The target was 3-oxoacyl-[acyl-carrier protein] reductase.

Target sequence: MKKLANKVAVITGASKGIGAGIAKSLAAEGASVVVNYASAKAGADKVVAEIVANGGKAIAVQGNVSKAEDVTRLFAETAKAFGAVDILVNNAGVYKFGAIEQINEADFHHQFDTNVLGLLLATQGALKTFNEAGGSIINIGSIVSNVAPVGSSIYTATKGAVDAITHVLSKELGSRKIRVNSINPGMVETEGTHSAGFIGSDFQAEQERTAPLGRIGQPEDIALVAVFLASEESRWLTGETLLAGGGVR

Starting minibinder sequence: SEEIEAKAAELYVLFTELLEEAKEKGNKLVTEMVRWIMFFVFFFPNIDDPKDEVDSAEAMYNNSKELLDKS

Folding the sequences together gives this model.
């Protein structure tokens, strides 16, 4: 299982959930991974420890993707530890819902600064030290750009922007042999659902009943798609926005 | 921490009660919005700082309750 042997991957927002799952799966396929986190050092250290315990290579690097100086340091630390970047996973993101009469400027800027500006800044940072042979950029979108949940105007707008940016950058970076795709997840069980006692609830049962594949996702369900998009197996895919929600659309 | 986890459990109960109240009042907007908030808070939490995550969820609860009470 060496699909990503000798590759270097940076995963933003990788201390828990989908980002942590992707980091572990890329490392299991032979990549050296940088686990980026904003403030959850303990979670990021745990991810690194699990990778190393399984014979992989990883470091944790603190950085807020919405801050240009943090992004510069993130990729300087990456180059120092592992060399040129082959894979970038833009996973860092935030959300806050409210009806249209309840939105405010601070919530708008917070979500756009992290979900859109942060994605662009991380991409710029990676490109400065990207492997000349090319590679793969994977943006983590969301089913919300298709489903359009009520109360999500800001968040859904940011994920719509991520879809558009994926299309644009796939065209711009093709000549560098860099593919740009997104994974747009649906409902995924994470650490938060366990701590809240939410697993096994009537709410979970309702969501699973409406899903064509009859279950909520696991981080591994997304991570396997990320491995595929990071590998030569997906060499003819660029500019794609892949829904990964068990058929929920 | 134990305080953050306890608060998250309290918020789950509060969101569940709010969802049932919105359904009983026939308020479709608040019903759908609360369902999506619960989806994201409990199945897609990606806010890095656990305290900020809980604070944001509490703010979303308060805003949803206010919207329902005005309807």
């Amino acid at each position: 299982m060496k699909k990503l042997a000798n590759k270097v991957a940076v995963i933003t927002g990788a201390s828990k959930g989908i980002g942590a799952g992707i980091a572990k799966s890329l490392a299991a396929e032979g990549a050296s991974v940088v686990v980026n986190y904003a403030s959850a050092k303990a979670g990021a250290d745990k991810v690194v420890a699990e990778i190393v315990a399984n014979g992989g290579k990883a470091i944790a690097v603190q950085g807020n993707v919405s801050k240009a100086e943090d992004v510069t340091r993130l990729f300087a630390e990456t180059a120092k530890a592992f060399g040129a970047v082959d894979i970038l996973v833009n996973n860092a993101g935030v959300y806050k819902f409210g009806a249209i009469e309840q939105i405010n400027e601070a919530d708008f800027h917070h979500q756009f600064d992290t979900n859109v500006l942060g994605l662009l800044l991380a991409t710029q940072g990676a490109l400065k030290t990207f492997n000349e042979a090319g590679g793969s950029i994977i943006n983590i979108g969301s089913i919300v750009s298709n489903v359009a949940p009520v109360g999500s105007s800001i968040y859904t707008a940011t994920k719509g922007a991520v879809d558009a940016i994926t299309h644009v950058l796939s065209k711009e970076l093709g000549s560098r042999k860099i593919r740009v795709n997104s994974i747009n997840p649906g409902m995924v069980e994470t650490e938060g659902t366990h701590s809240a006692g939410f697993i096994g609830s009537d709410f979970q049962a309702e969501q699973e009943r409406t899903a064509p594949l009859g279950r909520i996702g696991q981080p591994e369900d997304i991570a396997l798609v990320a491995v595929f998009l990071a590998s030569e197996e997906s060499r003819w895919l660029t500019g794609e926005t892949l829904l990964a929600g068990g058929g929920v659309r | 921490s134990e305080e953050i986890e306890a608060k998250a459990a309290e918020l789950y109960v509060l969101f569940t009660e709010l969802l049932e109240e919105a359904k009983e009042k026939g308020n479709k907007l608040v019903t759908e919005m609360v369902r999506w908030i619960m989806f994201f808070v409990f199945f897609f939490p990606n806010i890095d700082d656990p305290k900020d995550e809980v604070d944001s969820a509490e703010a979303m609860y308060n805003n949803s309750k206010e919207l329902l009470d005005k309807s």

All structures and binding outcomes here were predicted by a model, not measured.

According to the structural model, Asp48Leu left binding about the same as in the starting design. Asp48, in the loop after the binder's second helix, had hydrogen-bonded to the target's Ser15 and the backbone of its Ala38, Ser39 and Ala40. Leucine instead packed against target Val94 and made a backbone hydrogen bond with target Lys16. These and new contacts nearby may have offset the loss. The mutation was not kept.

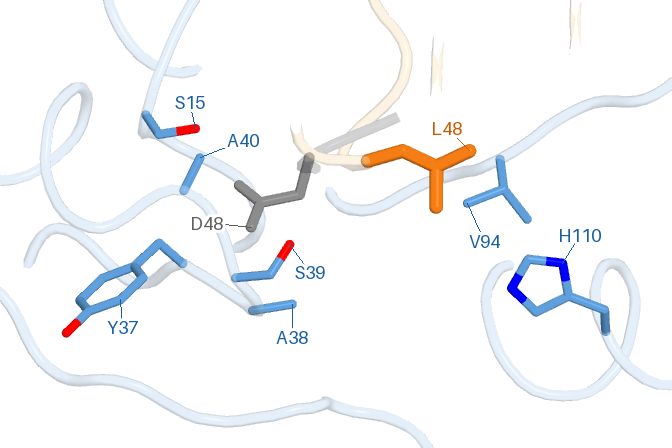
Asp48Leu, with the old side chain in gray, the new one in orange, and target residues including Ser15, Ser39 and Val94 in blue. These views use one predicted model apiece and draw its polar contacts as dashes; the text counts only contacts that most of the models share.

Following Met33Arg, the predicted complex was far less stable. Met33, on the binder's second helix, had nestled against the target's Gly98, Ala99, Val150 and Gly151. With arginine, the model could not place the binder reliably, perhaps because this nonpolar patch suited a charge poorly.

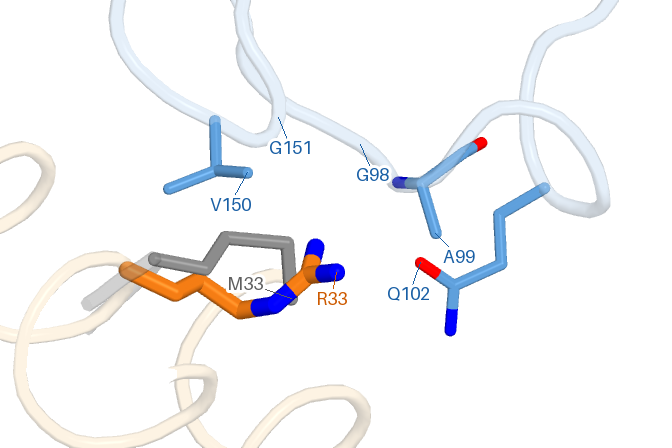
Met33Arg beside target Gly98, Ala99, Val150 and Gly151.

For Glu32Val, the prediction was that binding held. The binder's glutamate had only grazed target Val150, whereas valine packed against it, but binder Ile47 lost contact with target Val94. The starting design stayed in place.

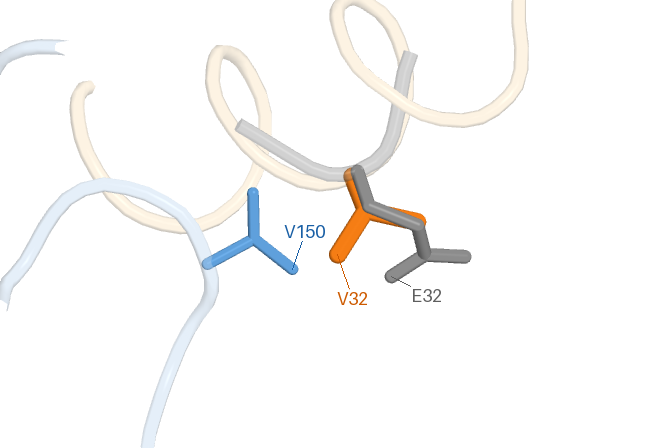
Glu32Val beside target Val150.

Per the model, Glu32Arg moved binding neither up nor down. Arginine, like glutamate, scarcely reached target Val150, and binder Met33 slipped away from that residue. The charge at this position seemed to matter little.

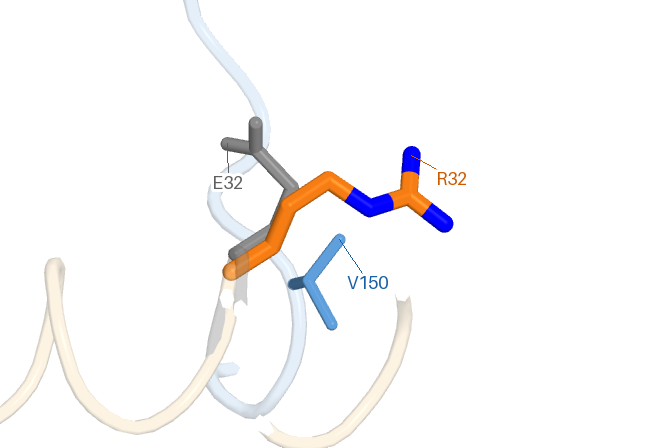
Glu32Arg with target Val150.

The Arg35Gln design was expected to bind more strongly than the start, and became the best design so far. On the binder's second helix, arginine's salt bridge to target Glu206 gave way to glutamine packing against target Phe203, which binder Phe39 now touched too. A neutral side chain beside that aromatic ring was apparently worth more than the charge pair.

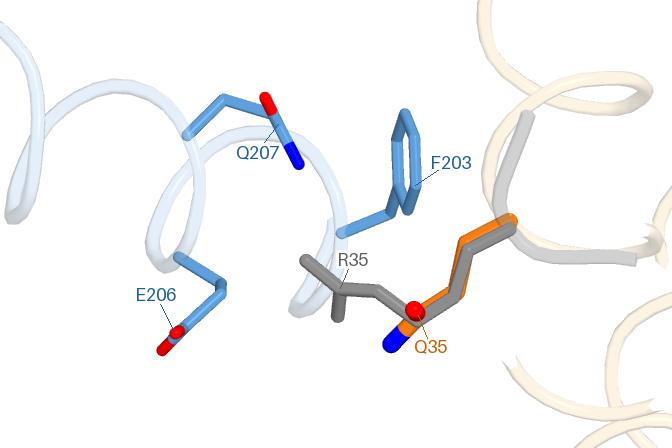
Arg35Gln near target Phe203, Glu206 and Gln207.

In the model, adding Gln35Leu and Phe43Tyr left binding essentially unchanged, and neither was kept. Leucine rested on target Phe203 as glutamine had. Tyrosine retained phenylalanine's contacts with the target's Met187, Phe198, Phe203, Gln204 and Ile216 and added Thr193, so both replacements seemed to do much the same job as before.

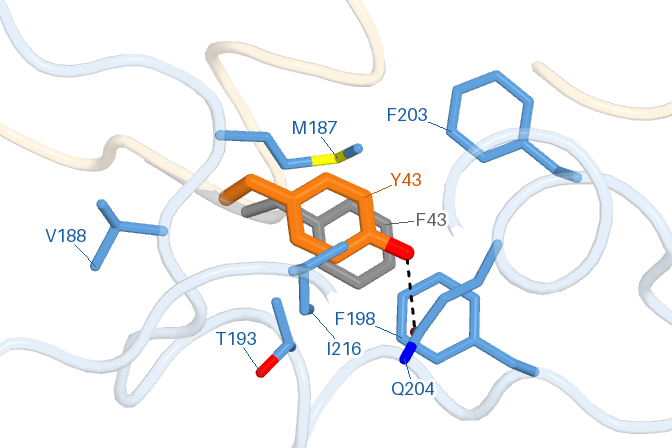
Phe43Tyr among target Met187, Thr193, Phe198, Phe203 and Ile216.

After Tyr12Leu and Met38Phe, the computed complex was much less stable than with the best design so far, and no dependable binding position emerged. Tyr12, on the binder's first helix, had leaned on target Phe198, while Met38, on its second, had no consistent target contact by this stage. This design alone could not separate their effects.

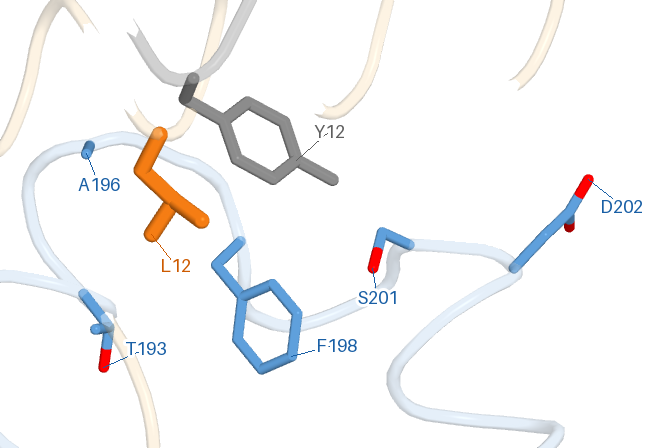
Tyr12Leu near target Thr193, Ala196 and Phe198.

With Phe40Met, predicted binding held, and phenylalanine was retained. Methionine at this second-helix position preserved the backbone hydrogen bond to target Tyr95 and the packing against target Tyr95, Phe97 and Tyr155, though not Val144. A flexible hydrophobic chain could apparently stand in for the ring among these aromatics.

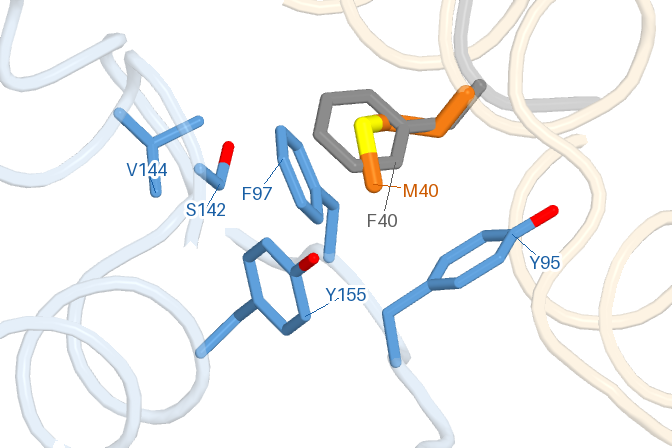
Phe40Met among target Tyr95, Phe97, Val144 and Tyr155.

Modelled binding after Met38Phe alone moved sharply downward, again without a reliable placement of the binder. This mutation was therefore enough for a large loss without Tyr12Leu. Contacts did not explain it, since the methionine had no steady target partner, though a rigid ring may have crowded the binder's core or the interface.

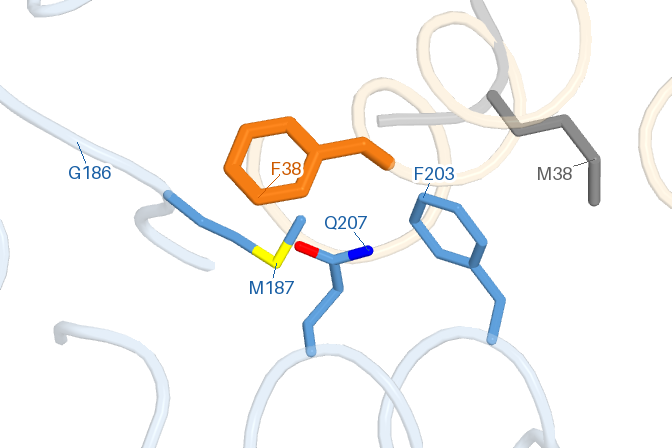
Met38Phe, laid onto the earlier design's pose, near target Gly186, Met187, Phe203 and Gln207.

The design with Phe39Tyr and Phe43Val was predicted to bind more strongly than the best design so far, and both mutations were carried forward. Binder Tyr39 stayed against target Met187, gave up Gly186 and Phe203, and hydrogen-bonded to the backbone of target Val188. Binder Val43, ending the second helix, shed most of the ring's contacts but kept target Phe198, touched Glu189 and formed a backbone-to-backbone hydrogen bond with Thr190. Together they seemed to trade bulk for hydrogen bonds along this target loop.

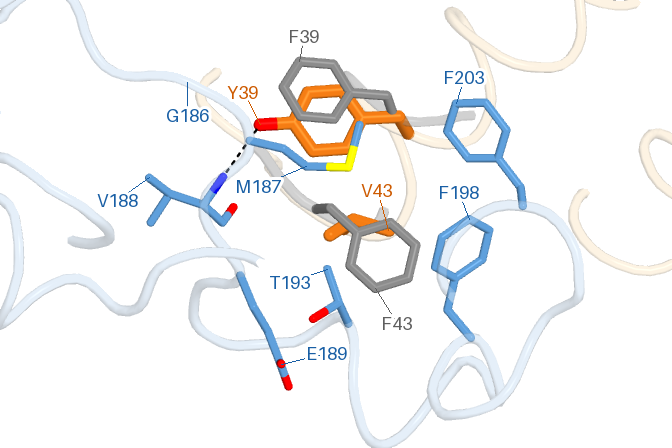
Phe39Tyr and Phe43Val beside target Met187, Val188, Glu189 and Phe198.

According to the model, Val43Glu with Met60Ile greatly decreased binding. Glutamate lost valine's packing and its bond to target Thr190, and the binder shifted. On the binder's third helix, isoleucine kept methionine's contacts with target Lys96 and Phe97 but not Tyr95. A charge at a partly hydrophobic site, isoleucine's shorter reach, or both could have been responsible.

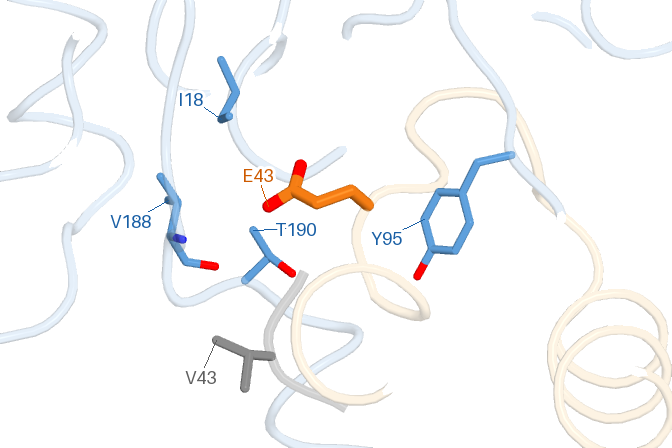
Val43Glu, with the old binder laid onto the new pose, near target Ile18, Tyr95, Val188 and Thr190.

Following Val43Leu and Asp48Asn, the modelled complex was less stable. Leucine kept the backbone bond to target Thr190 and the contact with Phe198, swapping Glu189 for Ile216. Asparagine lost aspartate's hydrogen bonds around target Ser15 and Ser39. That loss might have mattered because, unlike in the tolerated Asp48Leu, the residue gained nothing in return, but neither mutation was tested alone.

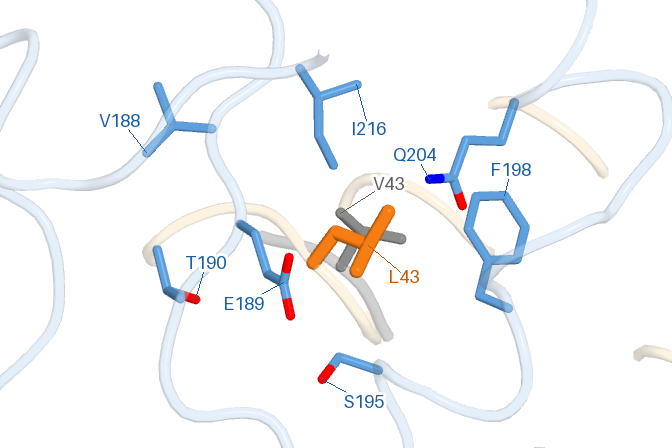
Val43Leu near target Glu189, Thr190, Phe198 and Ile216.

For Asp52Glu, predicted binding improved, and the mutation joined the best design so far. Aspartate, on the binder's third helix, had lacked a regular target partner. Glutamate hydrogen-bonded to target His110, probably because one extra methylene brought the same acidic group within reach.

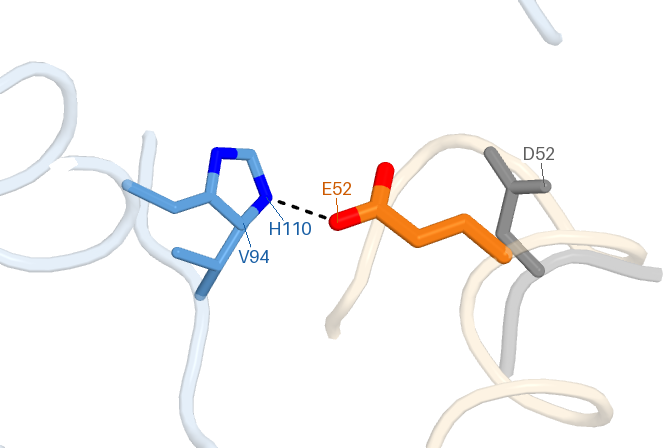
Asp52Glu beside target Val94 and His110.

Per the model, Leu19Pro with Glu32Ile moved binding downward. Isoleucine packed against target Val150, as glutamate by now did too, and binder position 19 had no lasting target contact before or after. Proline, which cannot donate a backbone hydrogen bond, may have disturbed the first helix, although its effect was not isolated. Binder Glu53 also lost a hydrogen bond to target Tyr95.

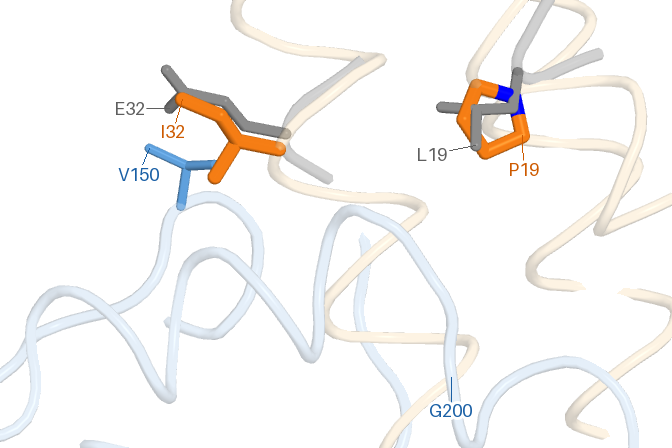
Leu19Pro and Glu32Ile, with target Val150 and Gly200.

The design with Phe44Ser and Ala59Glu was expected to bind more strongly than the best design so far, and both were kept. In the binder's loop, phenylalanine's packing against target Ile18, Val188 and Thr190 gave way to a serine hydrogen bond to the Val188 backbone. On the third helix, where alanine had only brushed target Lys96, glutamate formed a salt bridge with it, despite the like charge of target Asp107 nearby. Either new polar contact could have supplied the gain.

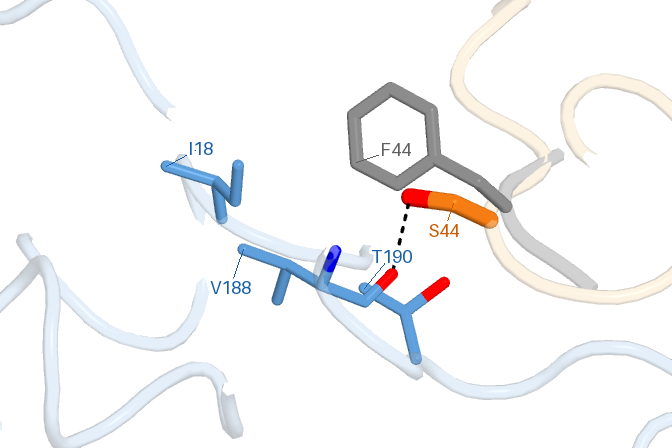
Phe44Ser beside target Ile18, Val188 and Thr190.

In the structural model, Glu32Lys with Asp49Lys decreased binding by a wide margin. Binder Lys32 largely lost contact with target Val150. In the binder's loop, where Asp49 had skimmed target Ser39, lysine packed against target Ala38, and binder Asp48 lost its hydrogen bonds to that serine. The earlier tolerance of Glu32Arg pointed tentatively to the loop mutation, or to the two charge reversals together.

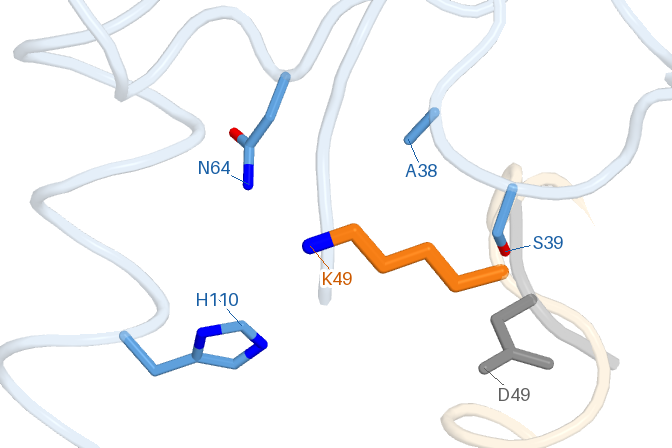
Asp49Lys near target Ala38 and Ser39.

After Leu29Phe, the predicted complex was about equally stable. Leucine, on the binder's second helix, had touched target Val150, and phenylalanine reached target Ala99 as well. The extra contact brought no clear benefit, and the mutation was left out.

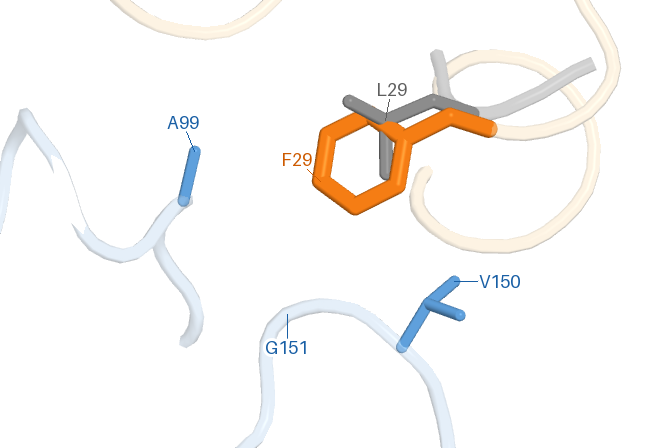
Leu29Phe beside target Ala99, Val150 and Gly151.

The best design overall carried Arg35Gln, Phe39Tyr, Phe43Val, Phe44Ser, Asp52Glu and Ala59Glu. It was predicted to bind far better than the start, with a confidently modelled interface.

Final sequence: SEEIEAKAAELYVLFTELLEEAKEKGNKLVTEMVQWIMYFVFVSPNIDDPKEEVDSAEEMYNNSKELLDKS

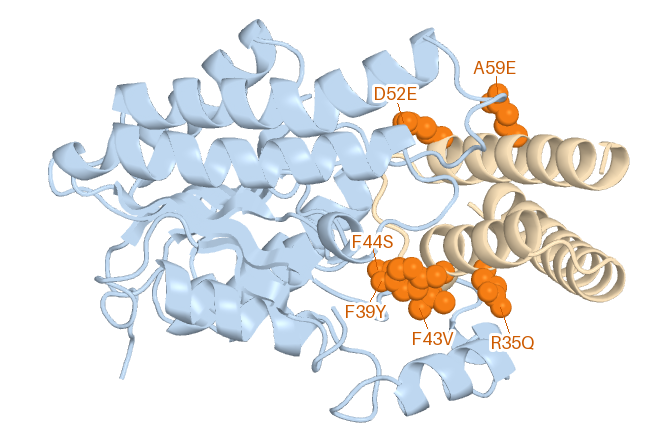
The final complex, with the target in pale blue, the binder in pale orange, and side chains that differ from the start as orange spheres.

The predictions favored a binder with a hydrophobic center: Met33 against target Gly98 and Gly151, and the binder's Trp36, Ile37, Phe40 and Met60 around target Phe97. Methionine also served at binder position 40, while position 35 did best with a neutral side chain against target Phe203.

Around that center, they favored well-placed polar contacts. Binder Tyr39, Val43 and Ser44, each introduced in a paired mutation, hydrogen-bonded to the target backbone at Val188 and Thr190. Glutamates at binder positions 52 and 59 reached target His110 and Lys96, and binder Asp48 held the target loops around Ser15 and Ser39, though leucine was tolerated there. Extra packing from binder position 29 or 32 earned little.

The clearest things to avoid in the binder were arginine at 33 and phenylalanine at 38. Paired mutations also cautioned, less specifically, against Val43Glu with Met60Ile, Val43Leu with Asp48Asn, a first-helix proline with Glu32Ile, and turning the acids at 32 and 49 into lysines.